The target is adenylate cyclase from Acidilobus, possibly just one domain of it.

Target sequence: MDHVEVEVKLRVPCSQLELIANRAIQAGGKVEGPLEEIDVYYQHPCRDLKVSDEALRVRYVNGSPRSITYKGPREAGQFKARREVIVDVGSDPDVLLRQLGFEPAIRVSKARTYIRLGNVELTLDNVEGLGCFVEVESLRGKDEDVSAAIKALDIRGEVVNRTYAELVAELSSGSVRST

Starting binder sequence: MEEKIKNLSKEEVIEELKKVLKRIEEADKEGDEEELQKLFSYLYALYKYVYGKPYPFSFPAIYGAEKLIKELEES

Structure prediction before any mutation:
Amino acid sequence: MDHVEVEVKLRVPCSQLELIANRAIQAGGKVEGPLEEIDVYYQHPCRDLKVSDEALRVRYVNGSPRSITYKGPREAGQFKARREVIVDVGSDPDVLLRQLGFEPAIRVSKARTYIRLGNVELTLDNVEGLGCFVEVESLRGKDEDVSAAIKALDIRGEVVNRTYAELVAELSSGSVRST
Amino acid sequence: MEEKIKNLSKEEVIEELKKVLKRIEEADKEGDEEELQKLFSYLYALYKYVYGKPYPFSFPAIYGAEKLIKELEES
């Protein structure tokens, strides 16, 4: 099933995760987690997904495979929008992908807390090697939902237009900048 | 701060929780992220002392501490 992901990623001091979570709960948010998420991004055997701005990811939650996701190219707009196709899995798809010529390329490890609040879902992330982030996604695919949540929860941070996979790939080159 | 958590009575736990929550509010207003990190570490240590296990991550520690204070005052 195709759907358009509309979200923003903000880098924040790690202490702010607790404060933002508390504000979200006081506003009626429902909390799940934190969960240990490991995302493995694959190279396609015949296409350079980095050039086409696509991604293929397998997600493990608390050590168990959860899903395989295709993400399409990022679309212009106030907030990040891209097509997602998500397939739930009950077994580890890694061997299947490798047999078809896909190879694991980037691994992102994080502790992630989910908060459902009205028309948005927040994720509060402590990402290994990168620090702390808040993502705000509209459940309706609407930019105004994202803007409203940021304002209501007083989320202050640097907007990051790079994915975690891109940031991990750049980790050894020094600081990461958002433009 | 963690080295000082031992042999606390129920009343002393309540006082320490209230004190750390107040200091978190003050440090947040001052934008003192280094102090906030230390205060949250202390809050997690108090929680572990009370329950004998690590702080559960299903809700923020501030919210959990407020609930714990109410529970201890009512017991």

All structures and binding outcomes here are computed predictions, not assay results.

The first step changed binder Glu33 to Gln, Phe40 to Tyr and Phe57 to Ala. Glu33 had touched target Pro13 and hydrogen-bonded to Ser15 and Gln16, Phe40 had rested on target Ser15, Glu18 and Leu19, and Phe57 on target Pro34. Predicted affinity went sharply down. No reliable pose emerged, so there were no new contacts to interpret, and the starting design remained the parent.

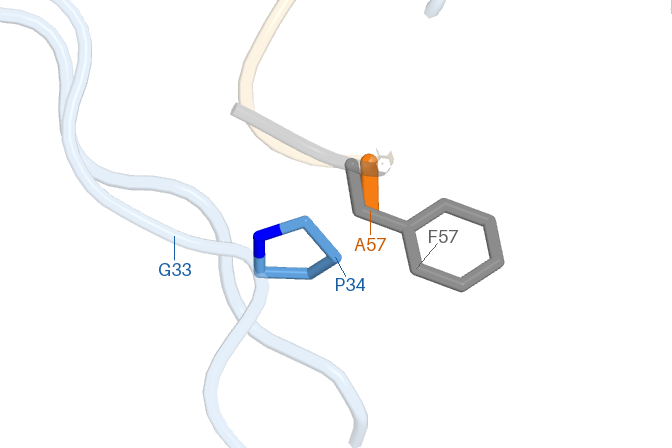
Phe57 to Ala overlaid on the parent pose near target Gly33 and Pro34, with the old side chain gray, the new one orange and target residues blue. Throughout, dashed lines are the polar contacts of just the one model drawn; the text goes by what most predictions agree on, which may be fewer bonds.

Next came binder Asp28 to Glu, Ser58 to Glu and Tyr63 to His. Asp28 had lain against target Leu19, Ser58 had grazed target Val31, Gly33 and Pro34, and Tyr63 had covered target Ile25. Modelled affinity decreased relative to the parent, and the binder could not be placed confidently. A charge beside a largely nonpolar patch, or a smaller, more polar ring on Ile25, might have contributed.

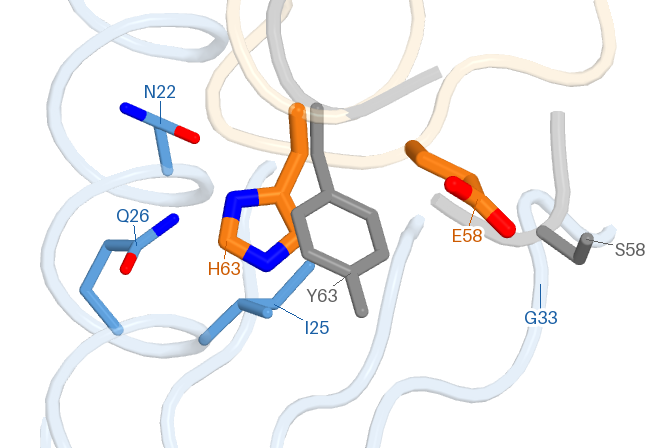
Ser58 to Glu and Tyr63 to His overlaid near target Asn22, Ile25, Gln26 and Gly33.

The third step combined binder Glu33 to Ile, Phe57 to Tyr and Ile62 to Val. The originals had contacted target Pro13, Ser15 and Gln16, target Pro34, and target Asn22, respectively. Once these were introduced, the predicted interaction weakened greatly, leaving no dependable pose. Isoleucine cannot make glutamate's side-chain hydrogen bonds, though that was only one possible cause.

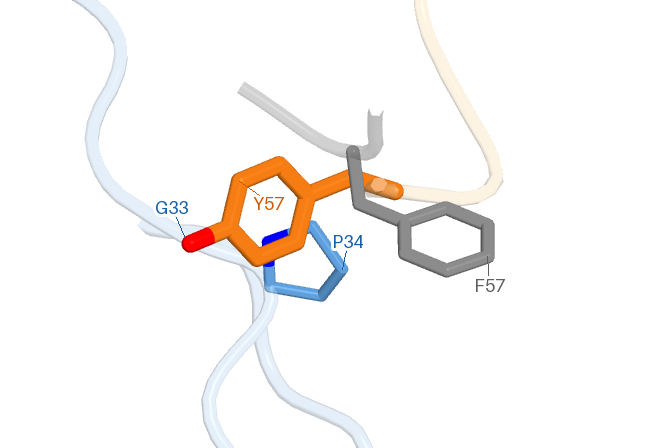
Phe57 to Tyr overlaid near target Gly33 and Pro34.

Step four changed the binder's loop with Phe57 to Ala, Phe59 to Tyr and Pro60 to Gly. Phe57 had touched target Pro34, Phe59 had no consistent contact, and Pro60 had sat on target Ala21, Asn22 and Ile25. Predicted affinity went up, and this variant became the parent.

Ala57 made no steady contact, but Tyr59 settled against target Leu17, Glu18, Ala21, Thr113 and Leu124, and the Gly60 backbone hydrogen-bonded to target Glu18. Binder Ser58 also came to rest on target Pro34, and binder Asp28 gained a hydrogen bond to target Gln16. Glycine has the backbone NH that proline lacks, and its flexibility may have let the neighboring ring reach the target, although no mutation was tested separately.

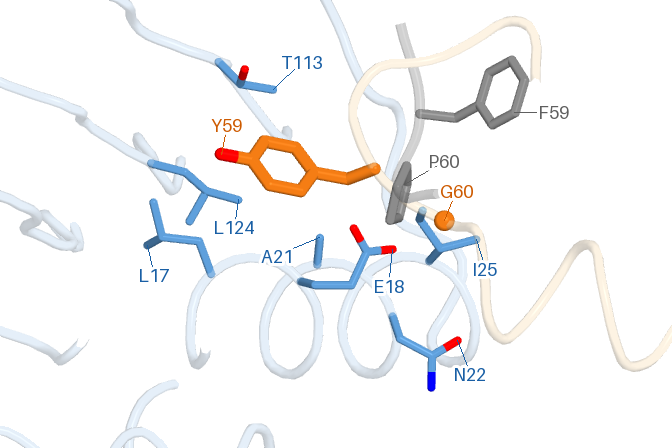
Phe59 to Tyr and Pro60 to Gly with target Leu17, Glu18, Ala21, Asn22, Ile25, Thr113 and Leu124.

Step five brought binder Asp28 to Tyr, Gln37 to Leu, Ala61 to Asn and Glu66 to Asn. Asp28 had contacted target Gln16 and Leu19 and formed a salt bridge with Arg156. Gln37 had touched target Ser15, the Ala61 backbone had hydrogen-bonded to target Glu18, and Glu66 to target Gln26. Computed affinity fell far below the parent's, with no credible pose. Losing the charge that paired with Arg156 was one plausible contributor.

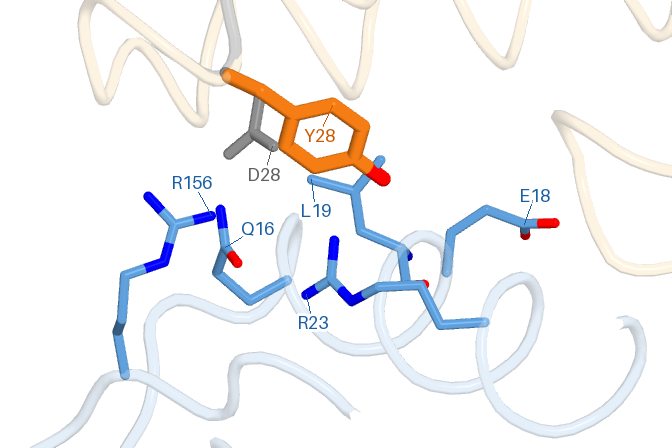
Asp28 to Tyr overlaid near target Gln16, Leu19, Arg23 and Arg156.

Step six was binder Phe40 to Ser alone, at a helix position that had leaned on target Glu18 and Leu19. With serine in place, the predicted interaction weakened drastically and the pose became uncertain. This single mutation suggested that the ring mattered, probably because a small polar group could not cover Leu19 and the aliphatic part of Glu18.

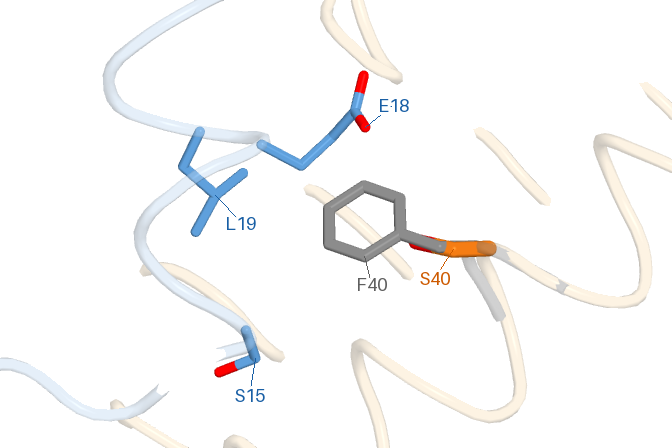
Phe40 to Ser overlaid near target Ser15, Glu18 and Leu19.

The following step made binder Glu33 to Gly, Gln37 to Leu, Phe40 to Gln and Tyr59 to Val. The first three had lined target Pro13, Ser15, Glu18 and Leu19, while Tyr59 had occupied the patch around target Ala21 and Leu124. Predicted affinity dropped steeply, and no trustworthy complex formed. Removing both aromatic rings likely cost buried surface, and glycine may have loosened the binder's second helix.

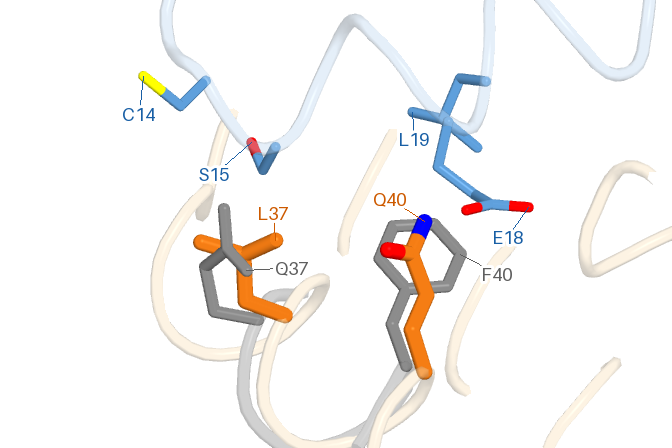
Phe40 to Gln and Gln37 to Leu overlaid near target Cys14, Ser15, Glu18 and Leu19.

Step eight tried binder Asp28 to Glu, Phe40 to Leu and Tyr59 to Phe. These positions had held the salt bridge to target Arg156, the contact with target Glu18 and Leu19, and the patch around target Leu124, respectively. Modelled affinity was much lower than the parent's, again without a convincing pose. Even conservative swaps alter reach and shape, but this combination could not show whether the Tyr59 hydroxyl mattered.

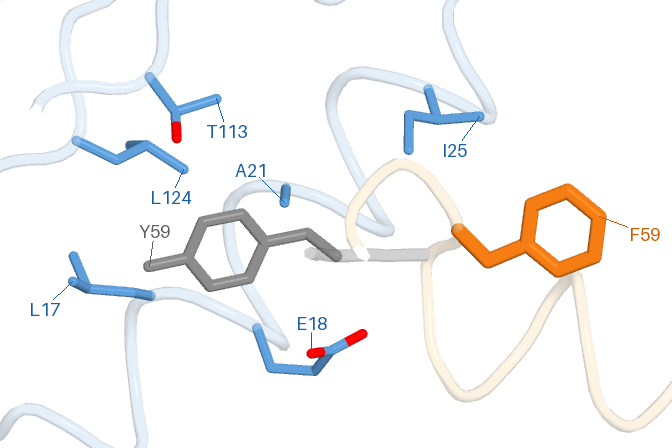
Tyr59 to Phe overlaid near target Leu17, Glu18, Ala21, Thr113 and Leu124.

Step nine changed only binder Ile62 to Leu, where isoleucine had lain against target Asn22. Once it was introduced, the predicted interaction weakened. Leucine still touched Asn22, so the contacts did not explain the loss; isoleucine's branching near the backbone may simply have fitted better.

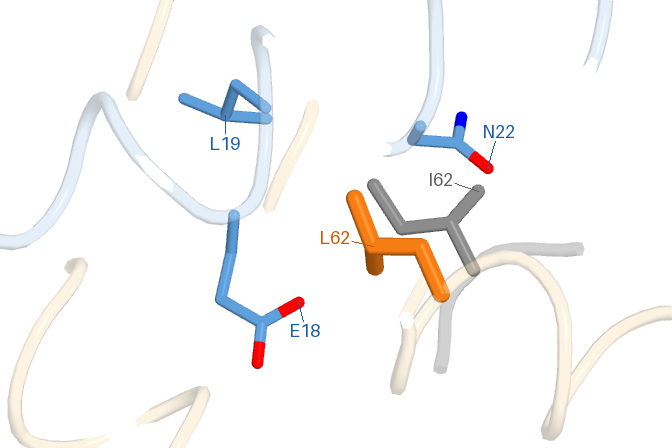
Ile62 to Leu with target Glu18, Leu19 and Asn22.

Then came binder Asp32 to Asn, Phe40 to Leu and Ala61 to Ser. Asp32 had no lasting target contact, Phe40 had covered target Glu18 and Leu19, and Ala61 had hydrogen-bonded to that glutamate through its backbone. Predicted affinity went far down, and the binder's placement was unreliable. This fitted a preference for phenylalanine at position 40, although leucine was never tried alone.

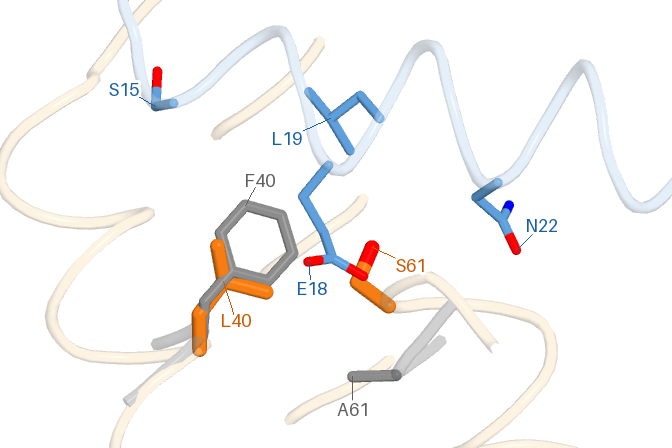
Phe40 to Leu and Ala61 to Ser overlaid near target Ser15, Glu18, Leu19 and Asn22.

Step eleven introduced binder Tyr44 to Val, Ile62 to Val and Tyr63 to Leu. Tyr44 had hydrogen-bonded to target Glu18 and Ile62 had touched target Asn22, while Tyr63 had covered target Ile25 and made a backbone hydrogen bond to Asn22. Computed affinity decreased markedly against the parent, with no well-defined pose. All three side chains shrank, and valine had no hydroxyl to offer Glu18, so several losses may have added up.

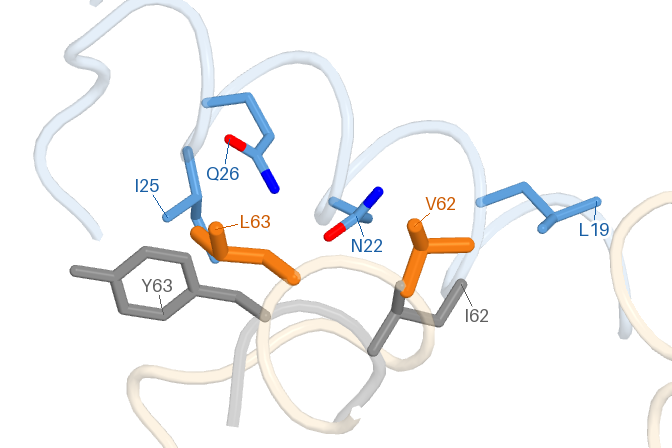
Ile62 to Val and Tyr63 to Leu overlaid near target Leu19, Asn22, Ile25 and Gln26.

Step twelve was binder Ser58 to Pro, at a loop position that had rested on target Pro34. With this mutation, the predicted interaction strengthened greatly, and the variant became the parent.

Pro58 lay against target Gly33, Pro34 and Thr113. Elsewhere, binder Phe40 regained contact with target Ser15, Tyr44 nestled against target Glu18, and the Ile62 backbone hydrogen-bonded to target Asn22, while Glu66 lost its bond to target Gln26. Proline probably supplied a compact nonpolar surface and stiffened the loop just ahead of Tyr59.

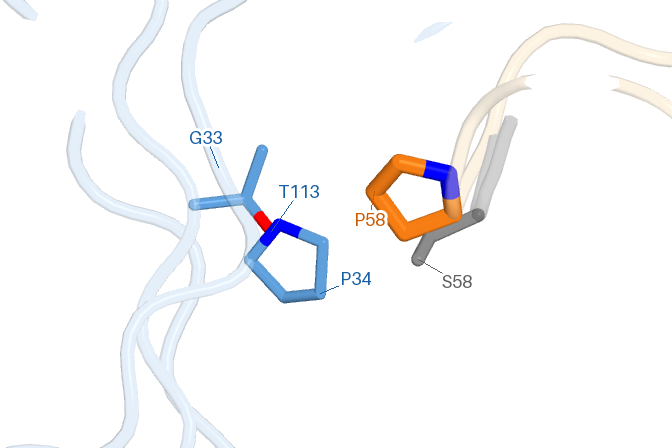
Ser58 to Pro with target Gly33, Pro34 and Thr113.

Step thirteen combined binder Ile24 to Ala, Leu36 to Val, Pro58 to Gly and Ile62 to Ala. Ile24 had brushed target Leu19, Leu36 had touched target Ser15, Pro58 had met target Gly33, Pro34 and Thr113, and Ile62 had engaged target Asn22. Predicted affinity went down heavily, and no confident pose remained. Each mutation trimmed nonpolar bulk, and glycine presumably undid the loop's rigidity.

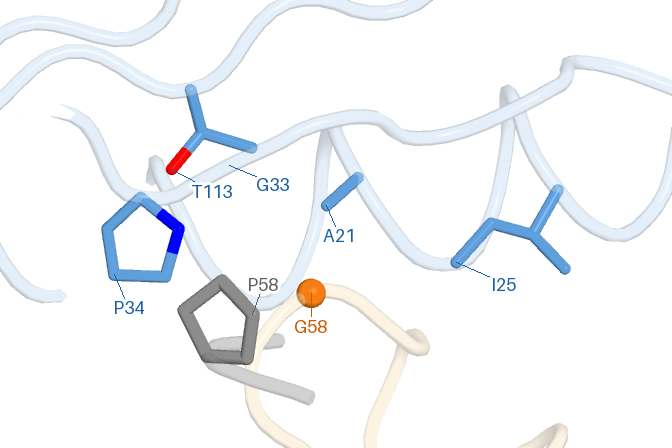
Pro58 to Gly overlaid near target Ala21, Ile25, Gly33, Pro34 and Thr113.

Next was binder Gly60 to Leu, where the glycine backbone had hydrogen-bonded to target Glu18. Modelled affinity ended far below the parent's.

Leu60 kept that bond and reached target Ile25. New polar contacts appeared too, from binder Asp28, Tyr59 and Glu66 to target Arg23, Glu18 and Gln26, respectively. However, binder Leu36 and Gln37 came off target Ser15, and Pro58 left target Gly33. The added bulk may have shifted the binder or strained a turn suited to glycine.

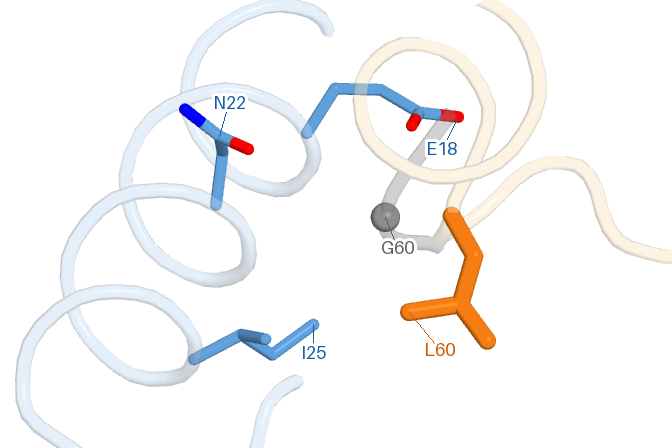
Gly60 to Leu with target Glu18, Asn22 and Ile25.

Step fifteen made binder Val20 to Ala, Glu30 to Lys, Tyr55 to Trp and Glu66 to Gln. The first three had no regular target contact, and Glu66 had only skimmed target Gln26. Once these were introduced, the predicted interaction strengthened, and the variant replaced the parent.

Gln66 hydrogen-bonded to target Gln26, while the other three stayed off the interface. An amide can both donate and accept hydrogen bonds, which suits a glutamine partner, but indirect effects of the other mutations could not be excluded.

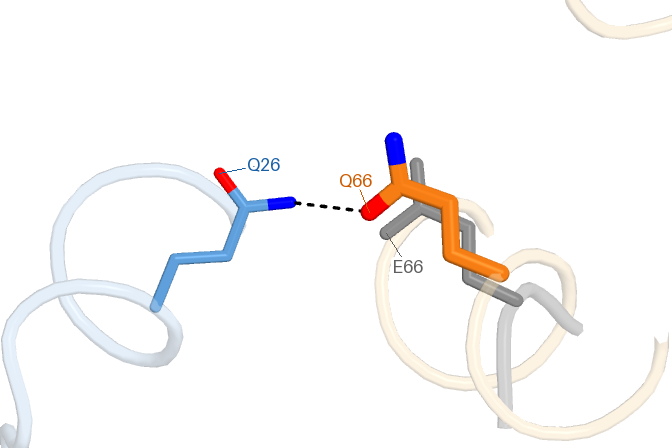
Glu66 to Gln with target Gln26.

That variant was the best overall, carrying the mutations from steps four, twelve and fifteen. It had a confidently modelled interface and was predicted to bind far better than the start.

Final binder sequence: MEEKIKNLSKEEVIEELKKALKRIEEADKKGDEEELQKLFSYLYALYKYVYGKPWPAPYGAIYGAQKLIKELEES

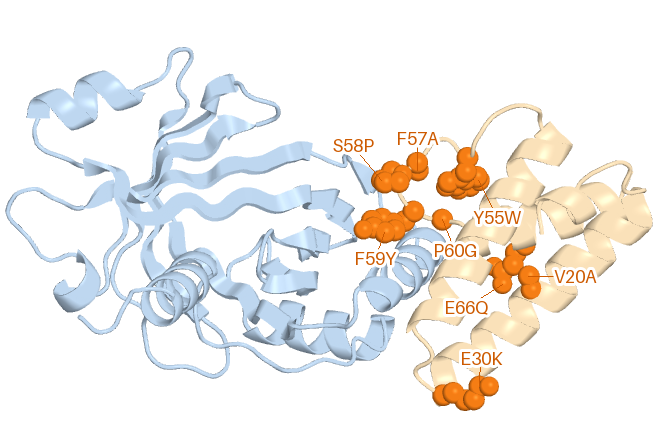
The final complex, with the target pale blue, the binder pale orange and side chains that differ from the start as orange spheres.

Overall, the predictions favored a binder that gripped the target helix from Ser15 to Gln26 and reached across to Pro34. The clearest preferences, from single mutations, were binder Phe40 over target Leu19, a rigid Pro58 beside target Pro34, a tiny Gly60, and Ile62 against target Asn22. Less directly, they favored an aromatic Tyr59 against target Leu17, Ala21, Thr113 and Leu124, and Tyr63 on target Ile25.

Target Glu18 was the polar hub, taking hydrogen bonds from binder Tyr44 and the backbones of Gly60 and Ala61. Around the edges, the favored design paired binder Asp28 with target Arg156 and Gln16, Glu33 with target Ser15, and Gln66 with target Gln26, though none was tested alone. The predictions argued against shrinking the interface aromatics, adding bulk at position 60, or assuming that a conservative swap was harmless.